Mutating a helical minibinder against a Bacteroidota carbonic anhydrase

The target was a carbonic anhydrase from Bacteroidota, an enzyme that interconverts carbon dioxide and bicarbonate. The site was a largely helical surface with adjoining loops, mixing charged, polar and hydrophobic side chains. All structures and outcomes here were predicted by computation, and none was measured.

Target sequence: MTAADSLKKIKEGNERYVQDVLTHPNSDNTRKASQTGGQSPFAIVLSCADSRVVPELIFDQGIGDLFVIRVAGNTANASSIASIEYAVAHLGTKLIVVLGHESCGACGAAVAGGDNGPNLNHLLDMIQPAVDKSENKEVNDVVKINAAIQAEELVNQSKIIANAVENSGVEIVSAYYNLNGGKVNF

Starting binder: GREEVLAYGRELFRNIYERYEKRMASPNGKEYAEFYRRDFREQMHRAYLRIKRMLKKAAKAEA

Predicted complex (target, then binder):
């Protein structure tokens, strides 16, 4: 499956979600059994850990369809990058979606600033370049800039991902999920 | 262009340094000093790689 084919499938699934006509594919016992020997996900999704962001529901996909990494602020950190490298290099997945979302709490905390303790500060610092780049400092403006920057960081921080984009047909897109109505803008 | 990338880079590095200074001076600075020093090094390295790649793209667009 090419990156373009995968993106089309992702968009079609989101349209079903927006229209409230989810099909819940690949979720039965036959699918569970078929995946015990391995996985062949057609897309990688780096999304926020926000409890309202559920990639399998948003894109109407099932068991073994998506390789999903969830971390506050959809940040490209050492572990999320390593997870994406695994899917690219060992599973052959061609599409990477960096999914930001409306009213992201991590982006809001980065805009607000302050001292959130060392672990959260570390996470929020990865969002700070988006805050710095935003002219109006509105949370949802920062969210959109951040998703794009985190997508760029995958290539900046990983020779494996950069090589796959240049030579193996891998594509990275950033996207914005609207909590109201459920539409994902690419 | 190249000059816009360099201006962005200077602001990015300055902001990383200023955040580090504020944290080291905070009530938690002594307790978390080693963590903040490691975080600062990581953020500077990430910024360096980002600016380096942006400069390469700017140079290629001119060629």
């Amino acid at each position: 499956m090419t990156a373009a084919d995968s993106l089309k499938k992702i968009k079609e699934g989101n349209e079903r979600y927006v229209q409230d006509v989810l099909t819940h594919p690949n979720s039965d016992n036959t699918r569970k059994a078929s995946q015990t020997g391995g996985q062949s996900p057609f897309a990688i999704v780096l999304s926020c850990a926000d409890s309202r962001v559920v990639p399998e529901l948003i894109f109407d996909q099932g068991i073994g369809d998506l390789f999903v990494i969830r971390v506050a602020g959809n940040t490209a950190n050492a572990s999320s990058i390593a997870s994406i490298e695994y899917a690219v290099a060992h599973l052959g997945t061609k599409l990477i979606v960096v999914l930001g979302h409306e009213s992201c709490g991590a982006c809001g905390a980065a805009v607000a600033g302050g001292d959130n303790g060392p672990n959260l500060n570390h996470l929020l610092d990865m969002i700070q370049p988006a805050v710095d780049k935003s002219e109006n400092k509105e949370v949802n403006d920062v969210v959109k800039i951040n998703a794009a920057i985190q997508a760029e960081e995958l290539v900046n921080q990983s020779k494996i991902i950069a090589n796959a984009v240049e030579n193996s047909g891998v594509e990275i897109v950033s996207a914005y999920y609207n909590l109201n109505g459920g539409k994902v803008n690419f | 262009g190249r000059e816009e990338v360099l201006a962005y880079g200077r602001e990015l590095f300055r902001n990383i340094y200023e955040r580090y200074e504020k944290r080291m001076a905070s009530p938690n600075g002594k307790e978390y000093a080693e963590f903040y020093r490691r975080d600062f090094r990581e953020q500077m390295h990430r910024a360096y790689l980002r600016i380096k790649r942006m400069l390469k793209k700017a140079a290629k667009a001119e060629a």

The binder had 63 residues, so any higher residue number below belongs to the target. In the starting model, the binder's first helix reached the target's Asp125 and Asp132, while its second ran from Pro118 past His122 to Asn156. Each mutant was made from, and compared with, the best design so far, called the working design.

1. R46L weakened the modelled interaction. In the second helix, Arg46 had hydrogen-bonded to the target's Ala76 backbone, lain against Met126 and formed a salt bridge with Glu153. Leucine could supply neither polar bond, which probably explained why the mutant could not be placed reliably. It was dropped.

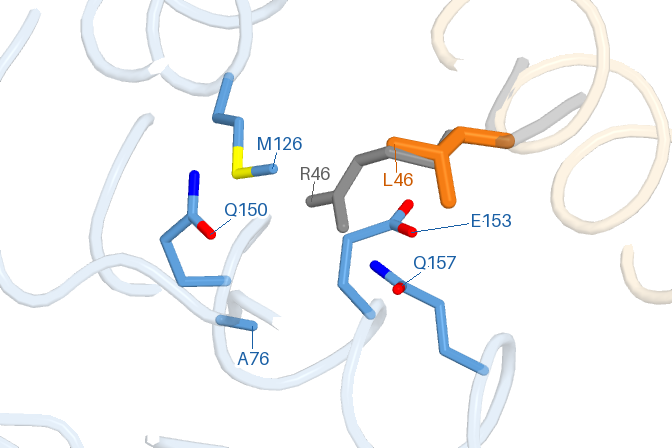
R46L near the target's Ala76, Met126, Glu153 and Gln157, with the old side chain gray, the new one orange and target residues blue. Each close-up shows one of several predicted models, with close polar atoms joined by dashes; the text counts only contacts that most of the models share.

2. E21K was expected to enhance affinity and gave the new working design. Neither glutamate nor lysine at this first-helix position touched the target consistently. Elsewhere, Arg46 and Leu49 gained contact with Gln157 while Leu12 left Pro129, so any benefit of the charge reversal was presumably indirect.

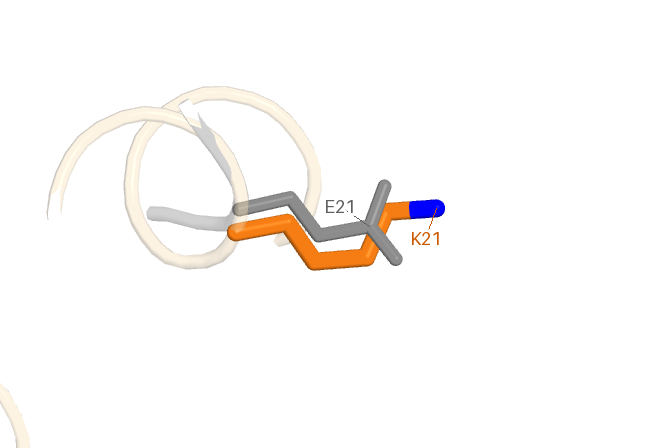
E21K, with no target residue near enough to draw.

3. R23N+L49G was expected to be a much weaker binder and was discarded. Arg23 had rested against Asn121 and paired with Asp125, and Leu49 had touched Gln157. The mutant had no dependable pose. Asparagine lacks arginine's charge and reach, and glycine tends to destabilize helices, so either mutation could have been responsible.

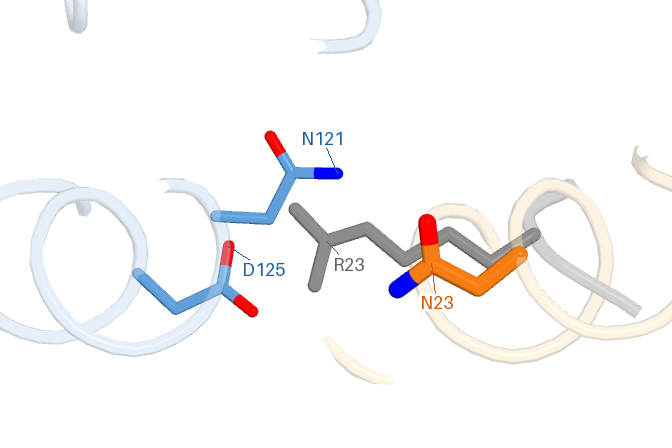
R23N beside the target's Asn121 and Asp125.

4. With R19Q+N28E+Y32N+D39G, the modelled interaction became far weaker. Arg19 had formed a salt bridge with Asp125, Asn28 had grazed Asp115, Tyr32 had covered Pro118, and Asp39 had hydrogen-bonded to His122. No trustworthy pose remained and the blame could not be apportioned, so the working design stayed.

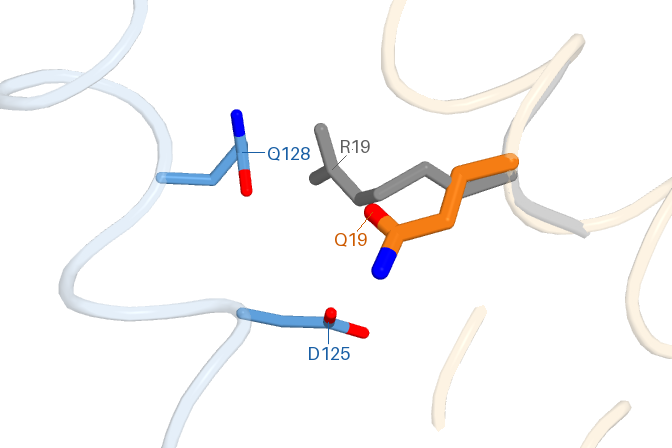
R19Q near the target's Asp125 and Gln128, with the mutant superimposed on the earlier design's pose.

5. D39E was expected to reduce affinity sharply and was rejected. Like aspartate, glutamate hydrogen-bonded to His122 and sat near the like-charged Asp125. However, the binder's Phe35 lost His122, and Arg46 lost its backbone hydrogen bond with Gln157. The extra methylene may have disturbed a close fit.

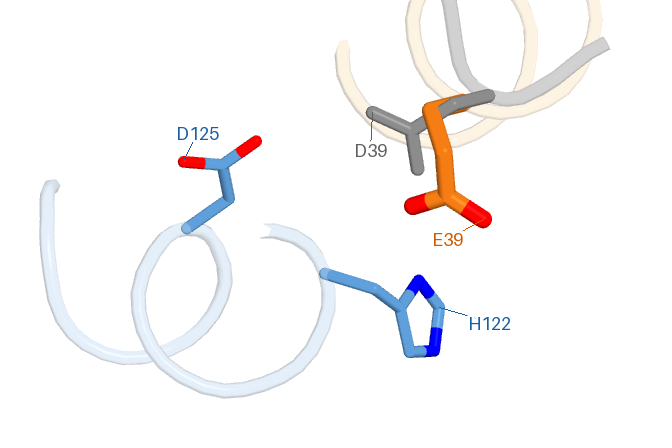
D39E beside the target's His122 and Asp125.

6. Y32R gave a weaker modelled interaction and was not kept. Arginine preserved tyrosine's contact with Pro118 and added a salt bridge to Asp115, but neighbouring Phe35 lost Asn119 and His122. The new charge pair apparently did not repay that disruption.

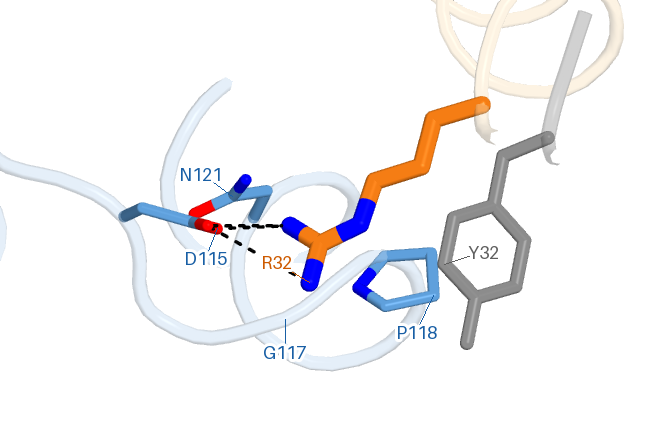
Y32R among the target's Asp115, Gly117, Pro118 and Asn121.

7. R19M was expected to be a far weaker binder and was abandoned. From the first helix, Arg19 had lain along Asp125 and Gln128 and paired with the aspartate's charge. Methionine, long but neutral, made no lasting contact, and a new hydrogen bond from Asn28 to Asp115 did not compensate. This single mutation suggested that the salt bridge mattered.

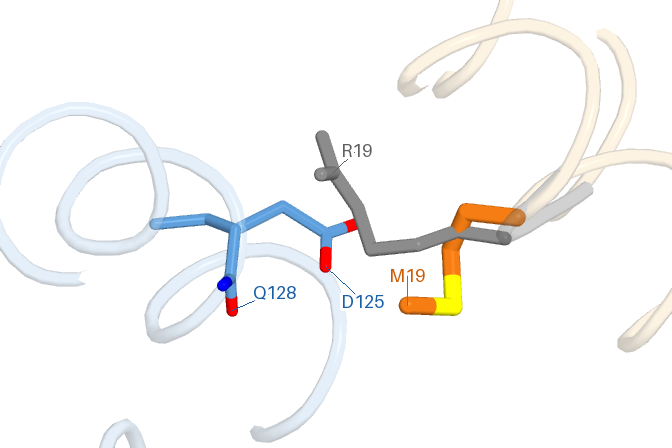
R19M near the target's Asp125 and Gln128.

8. For Y36R, the modelled interaction got weaker, leaving the working design unchanged. Tyr36 had rested on Pro118, whereas arginine exchanged that contact for a salt bridge with Asp115. Aromatic rings stack well against proline, and that pairing was probably worth more than the charge pair.

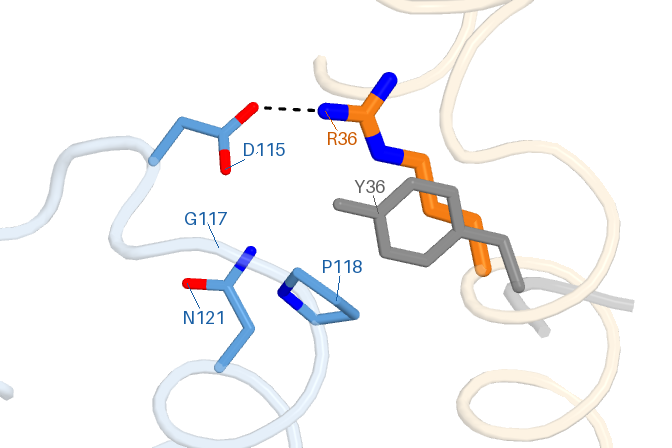
Y36R among the target's Asp115, Gly117, Pro118 and Asn121.

9. N28S+E31A+Q43M+R53N was expected to be a stronger binder and became the working design. Ser28 hydrogen-bonded to Asp115, which asparagine had only brushed. Met43 settled against Asp125 and Met126, offering a hydrophobic surface where glutamine had made little contact. Asn53 gave up arginine's contact with Val155 but hydrogen-bonded to Asn156. Position 31 stayed off the interface. No single mutation could be credited.

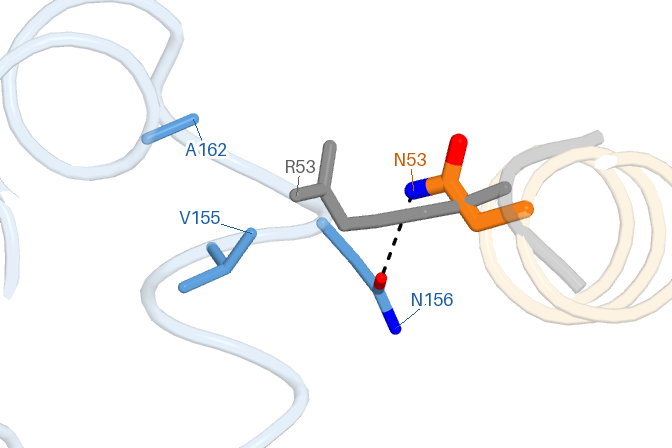
R53N near the target's Val155, Asn156 and Ala162.

10. Y32K was expected to reduce affinity and was set aside. Lysine still touched Pro118, but Ser28 lost its bond to Asp115, Phe35 left Asn119 and Glu42 left His122. As with arginine, a long, positive side chain here seemed to unsettle nearby contacts.

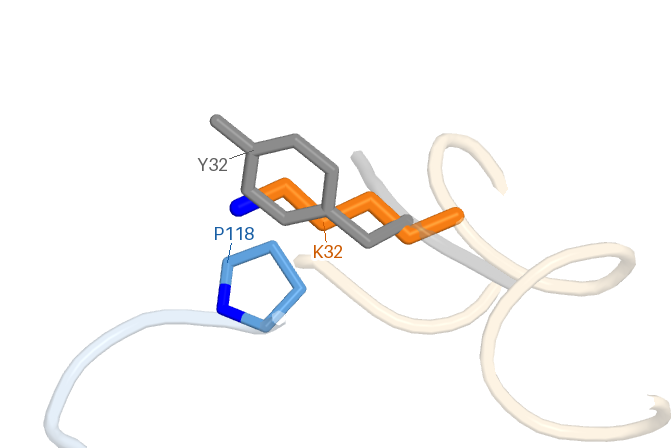
Y32K beside the target's Pro118.

11. R41A left the modelled interaction about the same and was not adopted. Neither side chain at this second-helix position engaged the target steadily, consistent with its tolerating truncation. Phe35 lost Asn119 at no evident cost.

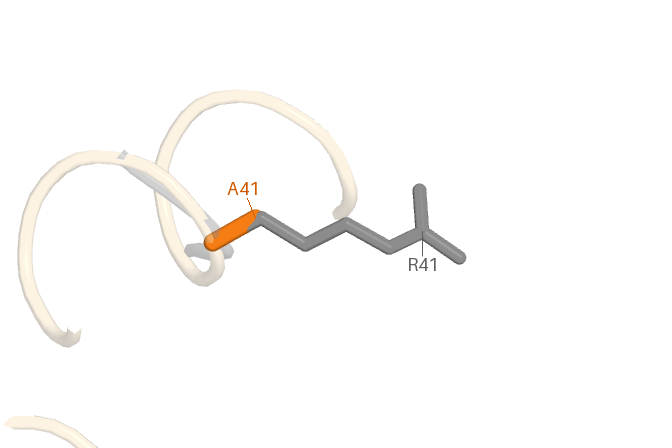
R41A, with no target residue within drawing range.

12. E42F strengthened the modelled interaction and was carried forward. Glu42 had touched His122, while phenylalanine reached both His122 and Met126, and Arg46 regained its backbone hydrogen bond with Gln157. The ring plausibly offered a broader nonpolar surface to the histidine and methionine.

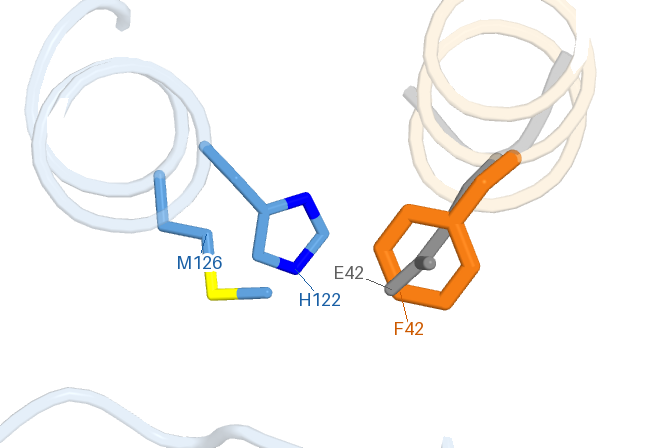
E42F beside the target's His122 and Met126.

13. Y32N+F42E was expected to enhance affinity and replaced the working design. Asn32 kept contact with Pro118. The restored Glu42 gave up Met126 but hydrogen-bonded to His122, while Asp39 lost its own bond to that histidine and Tyr20 gained one to Asp125. This mutant differed from mutant 9 only by Y32N, so asparagine was favored over tyrosine in that background, perhaps for its smaller size. Whether reverting position 42 helped remained unknown.

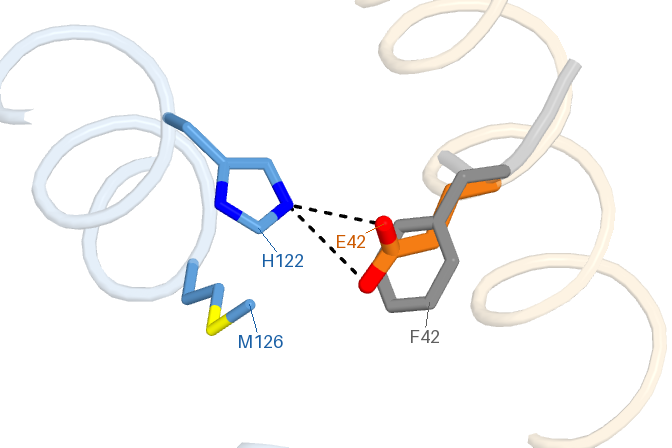
F42E beside the target's His122 and Met126.

14. I51V was expected to leave affinity essentially unchanged and was not retained. Neither isoleucine nor the shorter valine had persistent target contact from this second-helix position. Arg46 lost a hydrogen bond to Gln157 without apparent consequence.

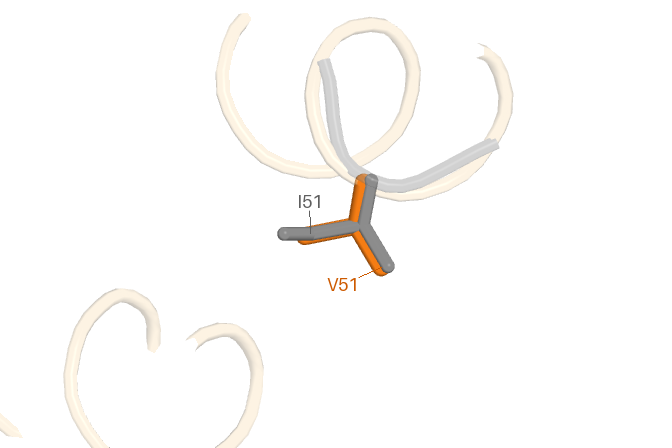
I51V, with no target residue close enough to show.

15. With S26T, the modelled interaction got stronger, and the mutation was kept. Neither side chain in this loop between the helices contacted the target steadily. Phe35 regained contact with His122 and Asp39 its hydrogen bond there, while Tyr20 left Asp125 and Arg23 left Asn121. Threonine's extra methyl may have adjusted the loop, but the contacts gave no direct explanation.

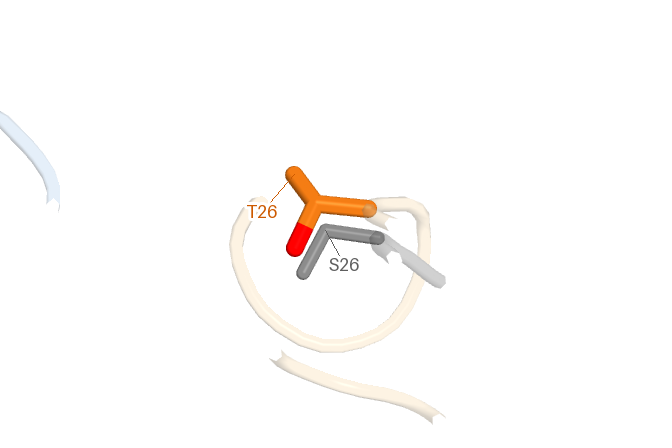
S26T, with no target residue near enough to appear.

16. Y36R, made in this newer background, was expected to reduce affinity greatly and was rejected. Tyr36 had both covered Pro118 and hydrogen-bonded to Asn121. Arginine traded these for a salt bridge with Asp115, and distant Leu49 lost Asn156 and Gln157. The tyrosine's added hydrogen bond may explain why the penalty exceeded that in mutant 8.

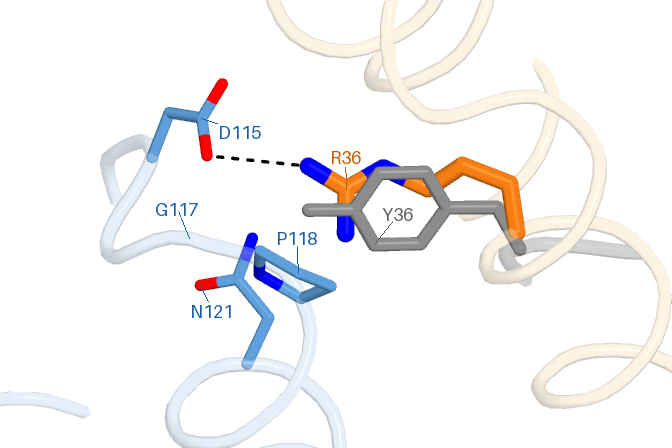
Y36R with the target's Asp115, Gly117, Pro118 and Asn121.

The best design overall was mutant 15, carrying E21K+S26T+N28S+E31A+Y32N+Q43M+R53N. Its interface was predicted with confidence, and it was expected to be a much stronger binder than the starting design.

Final binder: GREEVLAYGRELFRNIYERYKKRMATPSGKANAEFYRRDFREMMHRAYLRIKNMLKKAAKAEA

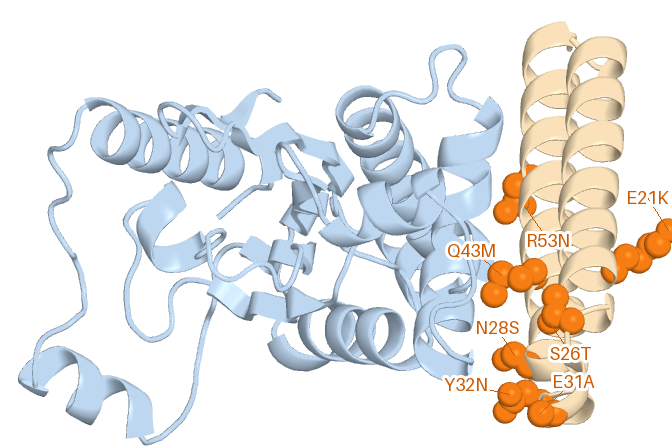
The final complex, with the target pale blue, the binder pale orange and side chains that differ from the start as orange spheres.

For this target, the predictions favored a binder with arginine at position 19 to pair with Asp125, and arginine at 46 to reach the Ala76 backbone and Met126. They favored tyrosine at 36 against Pro118 and Asn121, small neutral asparagine at 32 beside Pro118, and aspartate rather than glutamate at 39 near His122. Position 42 could meet His122 with phenylalanine or glutamate. Arg23, Ser28, Met43, Leu49 and Asn53 supplied further contacts, though they were changed only in combinations. Lys21 and Thr26 appeared to help indirectly. The predictions argued against hydrophobic replacements for Arg19 or Arg46, and against long, positive side chains at 32 or 36, even when these gained a salt bridge to the target's Asp115.